The target is an AlpA family transcriptional regulator from Azonexus, or possibly one domain of it.

Target sequence: MVNKEKVLAEEEKLVARQRAEARRAIVHQLLEQFSRLPNEAHVRLPVVMALYACSAATVWRNVKTGAVPVPRKFGSRVTAWNVGELRASLAA

Starting nanobody, numbered sequentially along the chain: QVQLQESGGGLVQAGGSLRLSCVASGRTSGLTRMVWFRQAPGKERKFVAAIVGRMTNYAESVKGRFTISRDNAKNTVHLQMNSLKPEDTAVYYCHSLDLETLKEYWGKGTQVTVSS

A model of the two together, with the target as the first chain:
């Protein structure tokens, strides 16, 4: 009988690698979209997370400290960041 | 076209400190994400710290001990490593991503060895 703990550990490593590859592809797509947008455009949280390579919680923490620009609200449910303001912040 | 050169590695006793530098040469844009990674023998390369604009981010294993900073005038990123542990032993790599062109660059790495 093959060691069940070793087999499960190897399966967990494979799944983790596949998930990491998928996340990298999504991040790359978001960065490509951002690079083509005009300064007047707005982007949502996933794009900001990709730009700063961080979690949503980290984005919000850094909005409070001023390291990430304050977003705008569009109606009651849509929060988005101005692309030009993000570019200025990224160049600081 | 961009080259990254790490320096500042070496052998240090546990509890000691080292300061790594990554100097970028060549033409760089102002929209650059800089990341330190490390790789222990036989293991995958792991995230250590990033600086993007004025925002910094750290792996949990190094929070409170490592500090990343950038000197834009010198095109240099630093990693101050305090309270070093044997677990921090690895080759440390500097990585650059240009957020406008999406081109990536890697340094050759610098060895950090922490003895007990």
């Amino acid at each position: 009988m093959v060691n069940k703990e070793k087999v499960l550990a190897e399966e967990e490593k494979l799944v983790a690698r596949q998930r990491a590859e998928a996340r990298r592809a999504i991040v790359h797509q978001l960065l490509e979209q951002f690079s083509r947008l005009p300064n007047e455009a707005h982007v949502r949280l996933p794009v900001v997370m990709a730009l700063y390579a961080c979690s949503a919680a980290t984005v919000w923490r850094n909005v409070k400290t001023g390291a990430v620009p304050v977003p705008r609200k569009f109606g009651s449910r849509v929060t988005a960041w101005n692309v030009g303001e993000l570019r200025a912040s990224l160049a600081a | 076209q961009v080259q990254l050169q790490e320096s500042g590695g070496g052998l240090v006793q546990a509890g000691g400190s080292l300061r790594l530098s990554c100097v970028a040469s060549g033409r760089t844009s102002g929209l650059t994400r800089m990341v330190w990674f490390r790789q222990a023998p036989g293991k995958e390369r792991k995230f250590v710290a990033a600086i993007v604009g004025r925002m910094t981010n750290y792996a949990e294993s190094v929070k409170g001990r490592f500090t990343i900073s950038r000197d834009n005038a010198k095109n240099t990123v630093h990693l101050q490593m305090n309270s070093l542990k044997p677990e921090d032993t690895a080759v440390y790599y500097c990585h650059s991503l240009d957020l406008e062109t999406l081109k990536e660059y890697w340094g050759k790495g610098t060895q950090v060895t922490v003895s007990s």

All structures and effects here come from computational prediction, not measurement, and real binding may differ.

What does M55V, in the binder's CDR2, do to the starting design? The calculation favors it, and this design becomes the current lead. Methionine lies against target Y52, C54 and N62, whereas valine keeps Y52 and N62 and trades C54 for A67. Binder N57 takes up C54, although binder L102 loses target H28. A compact, branched side chain may fit this spot better than a long, flexible one.

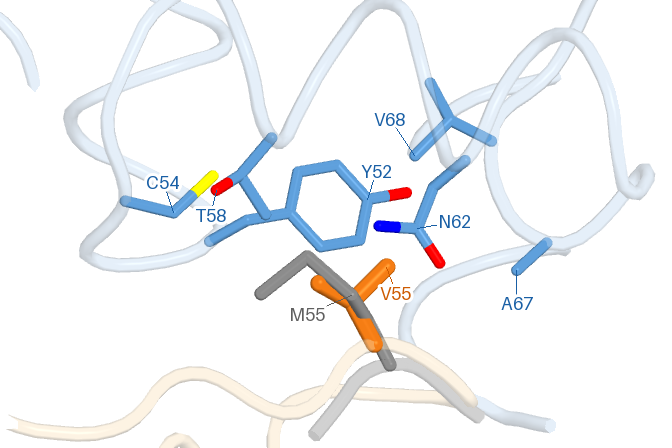
M55V is shown near Y52, C54, N62 and A67, with the old side chain gray, the new one orange and target residues blue. Here and below, any dashes link polar atoms that lie close in one sampled model; a bond that most other predictions lack is treated as absent in the text.

How does V52F, also in CDR2, compare with the current lead? It is disfavored. Phenylalanine keeps valine's contact with target Y52 and adds A53, and binder T32 reaches target A91. However, binder R33 and N57 lose their contacts with A53, and the salt bridge from binder E44 to target R17 disappears. The bulky ring may crowd out its neighbors.

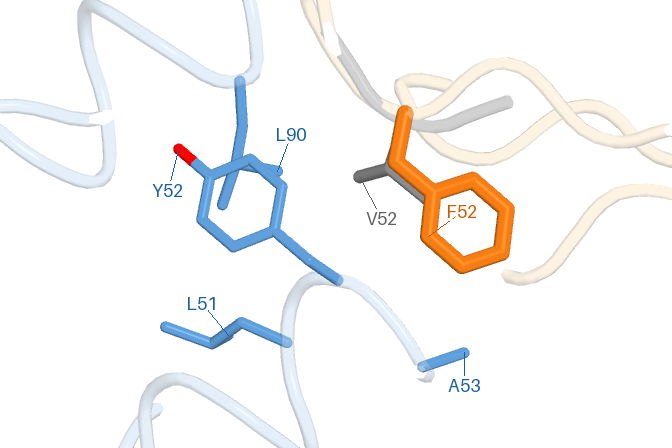
V52F is shown with target L51, Y52, A53 and L90.

What follows from L97G in CDR3? The calculation disfavors this edit. Leucine only grazes target L31, and glycine makes no lasting contact. Farther away, binder R33 loses target A53, binder L99 loses target L90, and the E44 salt bridge breaks. These wider losses suggest that the leucine helps support the binding surface.

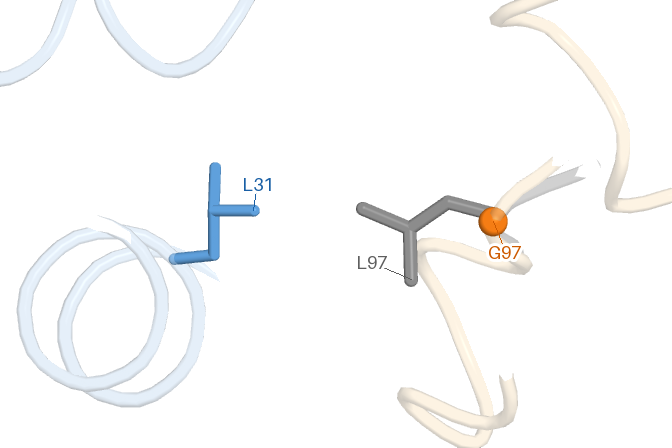
L97G is shown beside target L31.

Suppose R33S in CDR1 is combined with G53Q and R54E in CDR2? The result is strongly disfavored, and the nanobody cannot be placed reliably on the target. In the current lead, R33 hydrogen-bonds to the backbone of target A50 and touches A53, G53 skims target S89, L90 and A92, and R54 rests against target A67. Shortening the first, enlarging the second and reversing the charge of the third could each contribute.

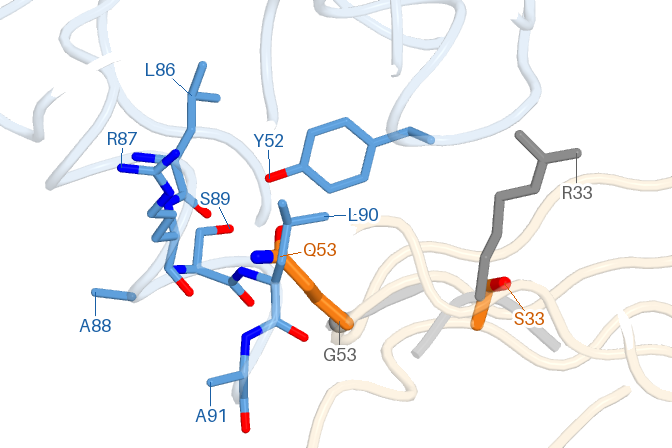
R33S and G53Q are laid onto the earlier design's pose, near target Y52 and residues L86 to A91.

What about G30I and R33N in CDR1, with L102I in CDR3? The calculation weighs heavily against this design. I30 loses glycine's faint contact with target L90 and A91. N33 merely brushes target L51, without arginine's backbone hydrogen bond, while I102 retains target L31 and E32. The shortened side chain at position 33 is a plausible cause, though it is not tested alone.

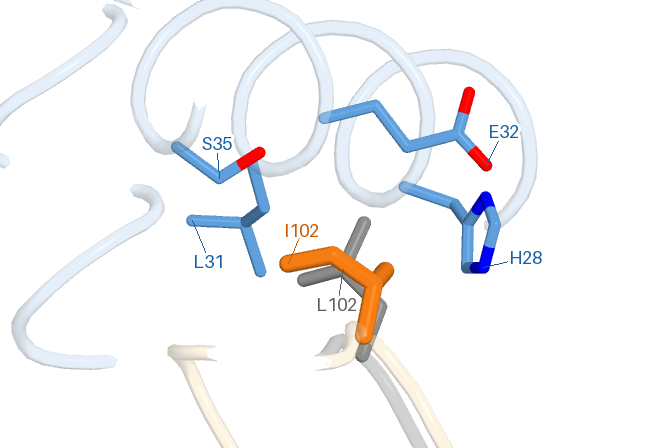
L102I is shown with target H28, L31, E32 and S35.

How do G30P and L31N in CDR1 fare alongside L99A in CDR3? Together they are disfavored. P30 settles against target A91, but N31 keeps only L90 of the R87, L90 and A91 patch that leucine covers. Where L99 presses against target L31 and L90, alanine makes only glancing contacts. Binder E100 gains a salt bridge to target R87 and binder L102 regains H28, yet these gains apparently fail to offset the lost hydrophobic contact.

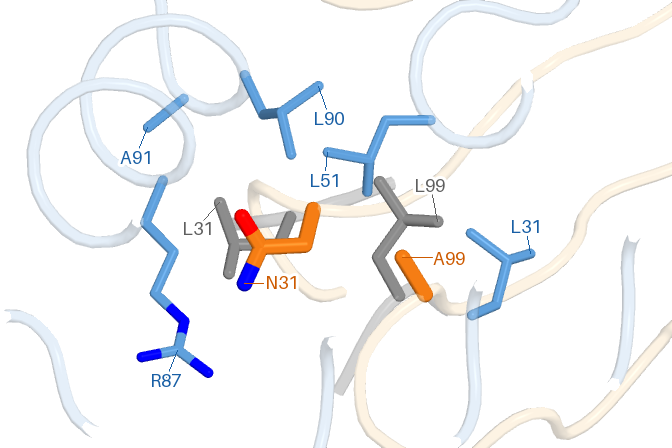
L99A and L31N are shown with target L31, L51, R87, L90 and A91.

What happens when CDR2 receives V52M, R54L and V55N? This combination is sharply disfavored, with no dependable arrangement of the complex. The original residues together cover target Y52, N62 and A67. Replacing compact valines with a longer side chain and a polar one may spoil that fit, but the effect cannot be separated from losing the arginine.

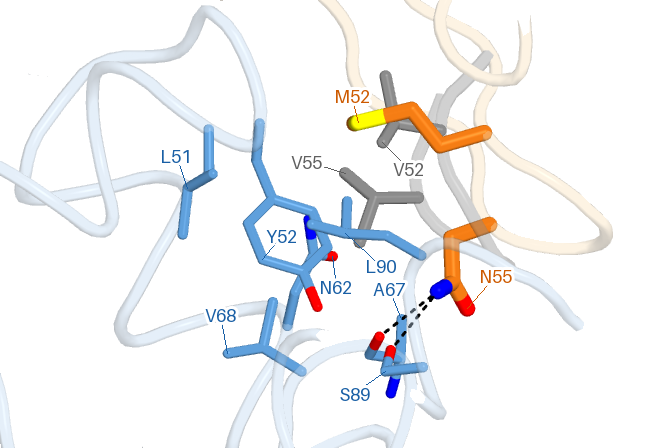
V55N and V52M are shown with target residues including Y52, N62 and A67.

Where does E100K in CDR3 leave the design? The calculation is essentially indifferent, so the current lead stays. Glutamate and lysine alike barely reach target S35. This position probably sits at the rim of the interface, where either charge can face water.

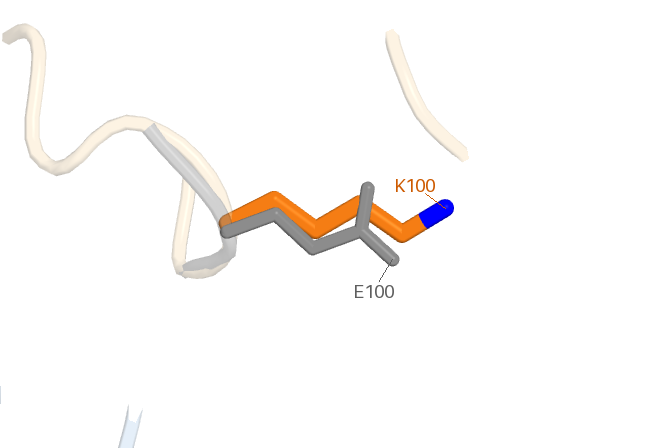
E100K is shown with no target residue close enough to be drawn.

What is the effect of L97A in CDR3? It is disfavored by the calculation. The light touch on target L31 vanishes, as do binder R33's contact with target A53 and the salt bridge between binder E44 and target R17. Alanine and glycine cause similar losses, which suggests that leucine's bulk matters here, beyond any effect on backbone flexibility.

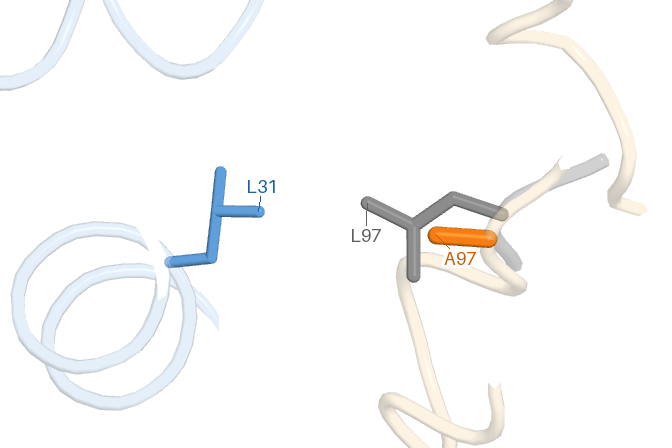
L97A is shown beside target L31.

And L102V, farther along CDR3? This edit is favored and carries forward into the current lead. Valine preserves leucine's contacts with target L31 and E32, adds H28, and hydrogen-bonds to H28 through its own backbone. Binder E104 also meets H28. The shorter side chain may let the loop nestle closer to this target helix.

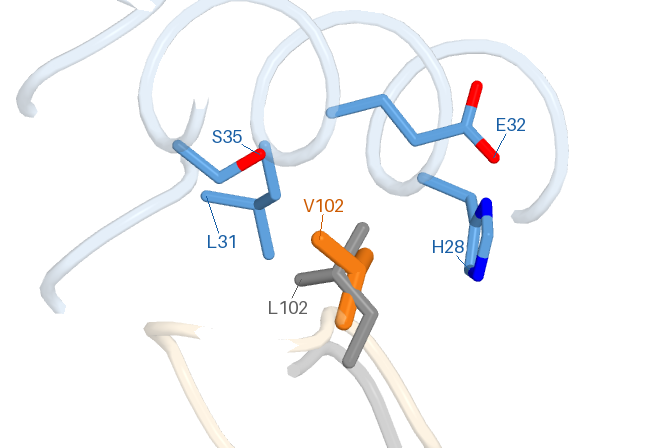
L102V is shown with target H28, L31, E32 and S35.

What comes of T32I in CDR1, N57D in CDR2 and E104S in CDR3? The calculation favors the set, and all three edits join the current lead. I32 keeps threonine's contact with target L90, now with a wholly nonpolar side chain. D57 stays against target C54 and exchanges a hydrogen bond to the A53 backbone for bonds to the S55 backbone and to T58, which suits a short carboxylate.

Meanwhile, S104 lets go of target H28, binder A50 meets target A53, and binder E44 leaves its salt bridge to lie against target A16 and A20. No single edit can take the credit.

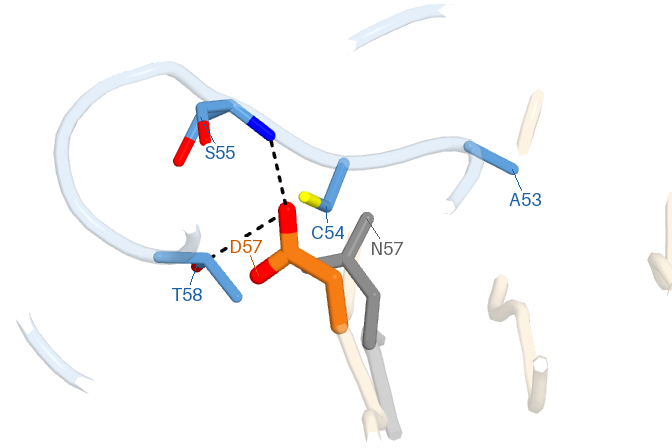
N57D is shown with target A53, C54, S55 and T58.

How does the current lead respond to D57Y in CDR2? The edit is strongly disfavored. Tyrosine gives up aspartate's contacts with target C54, S55 and T58, instead hydrogen-bonding to the backbone of Y52 and A53. The nanobody shifts, so that binder R54 reaches target A92, while binder R33 loses target L31 and binder E44 loses A16 and A20. The ring seems too large for aspartate's niche.

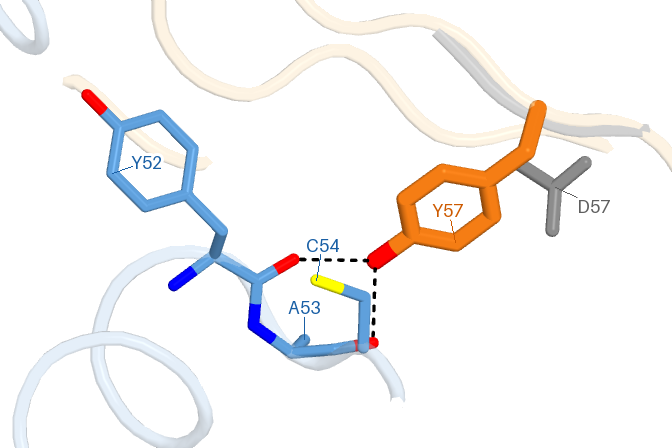
D57Y is shown near target Y52, A53 and C54, with the old binder laid onto the new pose.

What does R33P do in CDR1? The calculation disfavors it by a wide margin. In the current lead, arginine touches target L31 and A53 and hydrogen-bonds to the backbone of target A50 and L51. Proline has no hydrogen-bond donor and holds no stable contact. Binder E44 and A50 also lose their partners, suggesting that R33 anchors the surrounding surface.

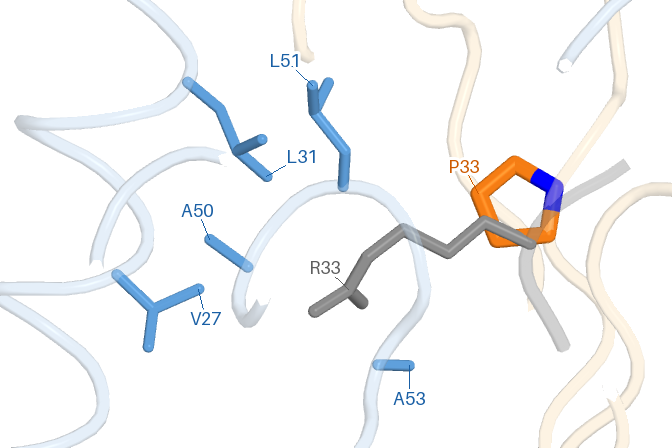
R33P is shown with target V27, L31, A50, L51 and A53.

How does R33K compare at the same position? It is heavily disfavored. Lysine reaches target A53 but loses L31 and the backbone hydrogen bonds. Binder L31 and R70 gain contacts toward the target's C-terminus, while binder I32 and E44 lose theirs. Positive charge alone appears insufficient, and arginine's broad guanidinium group probably bridges the backbone oxygens better.

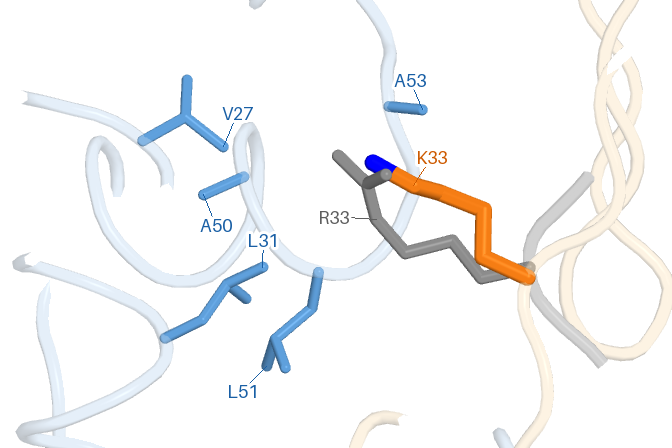
R33K is shown with target V27, L31, A50, L51 and A53.

What if R33M, D57E and V102Y alter all three CDRs at once? The calculation strongly disfavors the design and finds no trustworthy placement for it. Methionine cannot donate arginine's hydrogen bonds, glutamate may overshoot target S55 and T58, and tyrosine may crowd target H28, L31 and E32. Their separate effects remain unknown.

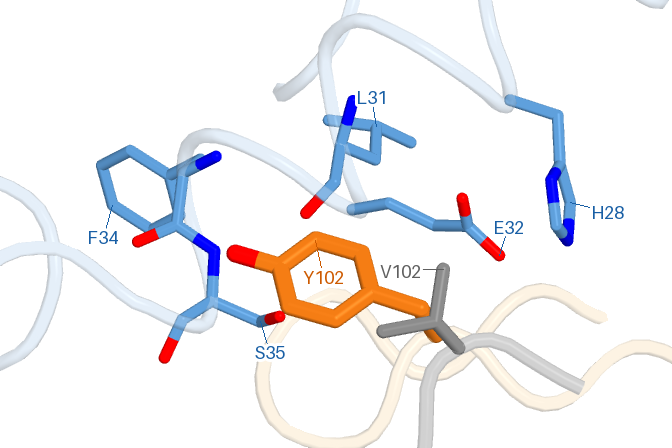
V102Y is laid onto the earlier design's pose, near target H28, L31, E32, F34 and S35.

How do R33Q in CDR1, V55M in CDR2 and V102L in CDR3 fare together? They are disfavored to a large degree. Q33 keeps the backbone hydrogen bonds to target A50 and L51 but loses target L31. M55 trades target A67 for C54, and L102 lacks valine's hydrogen bond to H28. Binder D57 gains a salt bridge to target R61, although binder K63 brings a like charge nearby, and binder E44 and A50 lose their contacts. Since two favored edits are also undone, glutamine cannot be blamed alone.

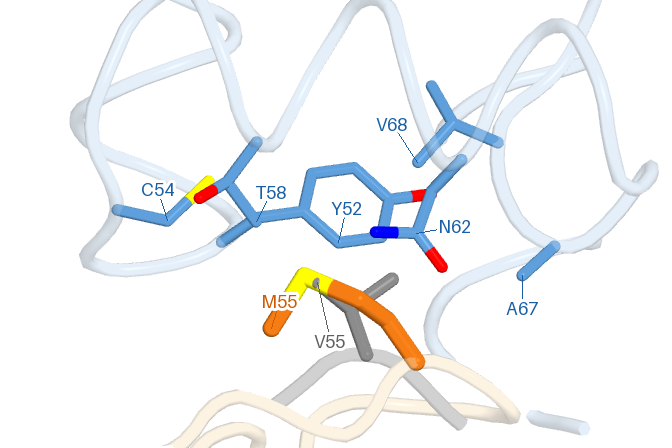
V55M is shown with target residues including Y52, C54, N62 and A67.

The best design overall carries T32I, M55V, N57D, L102V and E104S. The calculation favors it greatly over the start and predicts its interface with confidence.

Its sequence is: QVQLQESGGGLVQAGGSLRLSCVASGRTSGLIRMVWFRQAPGKERKFVAAIVGRVTDYAESVKGRFTISRDNAKNTVHLQMNSLKPEDTAVYYCHSLDLETVKSYWGKGTQVTVSS

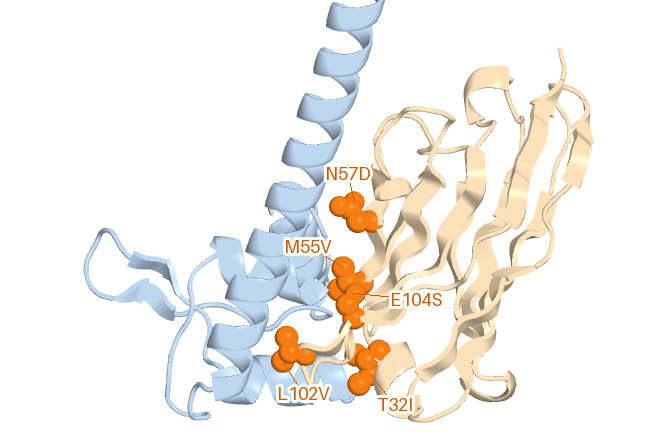
The final complex is shown with the target pale blue, the binder pale orange and side chains that differ from the start as orange spheres.

For this target, the predictions favor arginine at binder position 33, reaching the backbone of target A50 and L51. In CDR2 they favor compact valines at 52 and 55 against target Y52, with V55 also covering N62 and A67, and a short polar residue at 57, where aspartate engages target S55 and T58. Binder R54 adds a hydrogen bond to the target G66 backbone, though it is never edited alone.

Hydrophobic side chains supply much of the remaining predicted interface: binder I32 and L99 against target L90, and binder L97, L99 and V102 around target L31, with V102 small enough to sit close to H28. Binder position 100 accepts either charge. The predictions argue against replacing R33, even with lysine, against aromatic rings at 52 or 57, and against shrinking L97.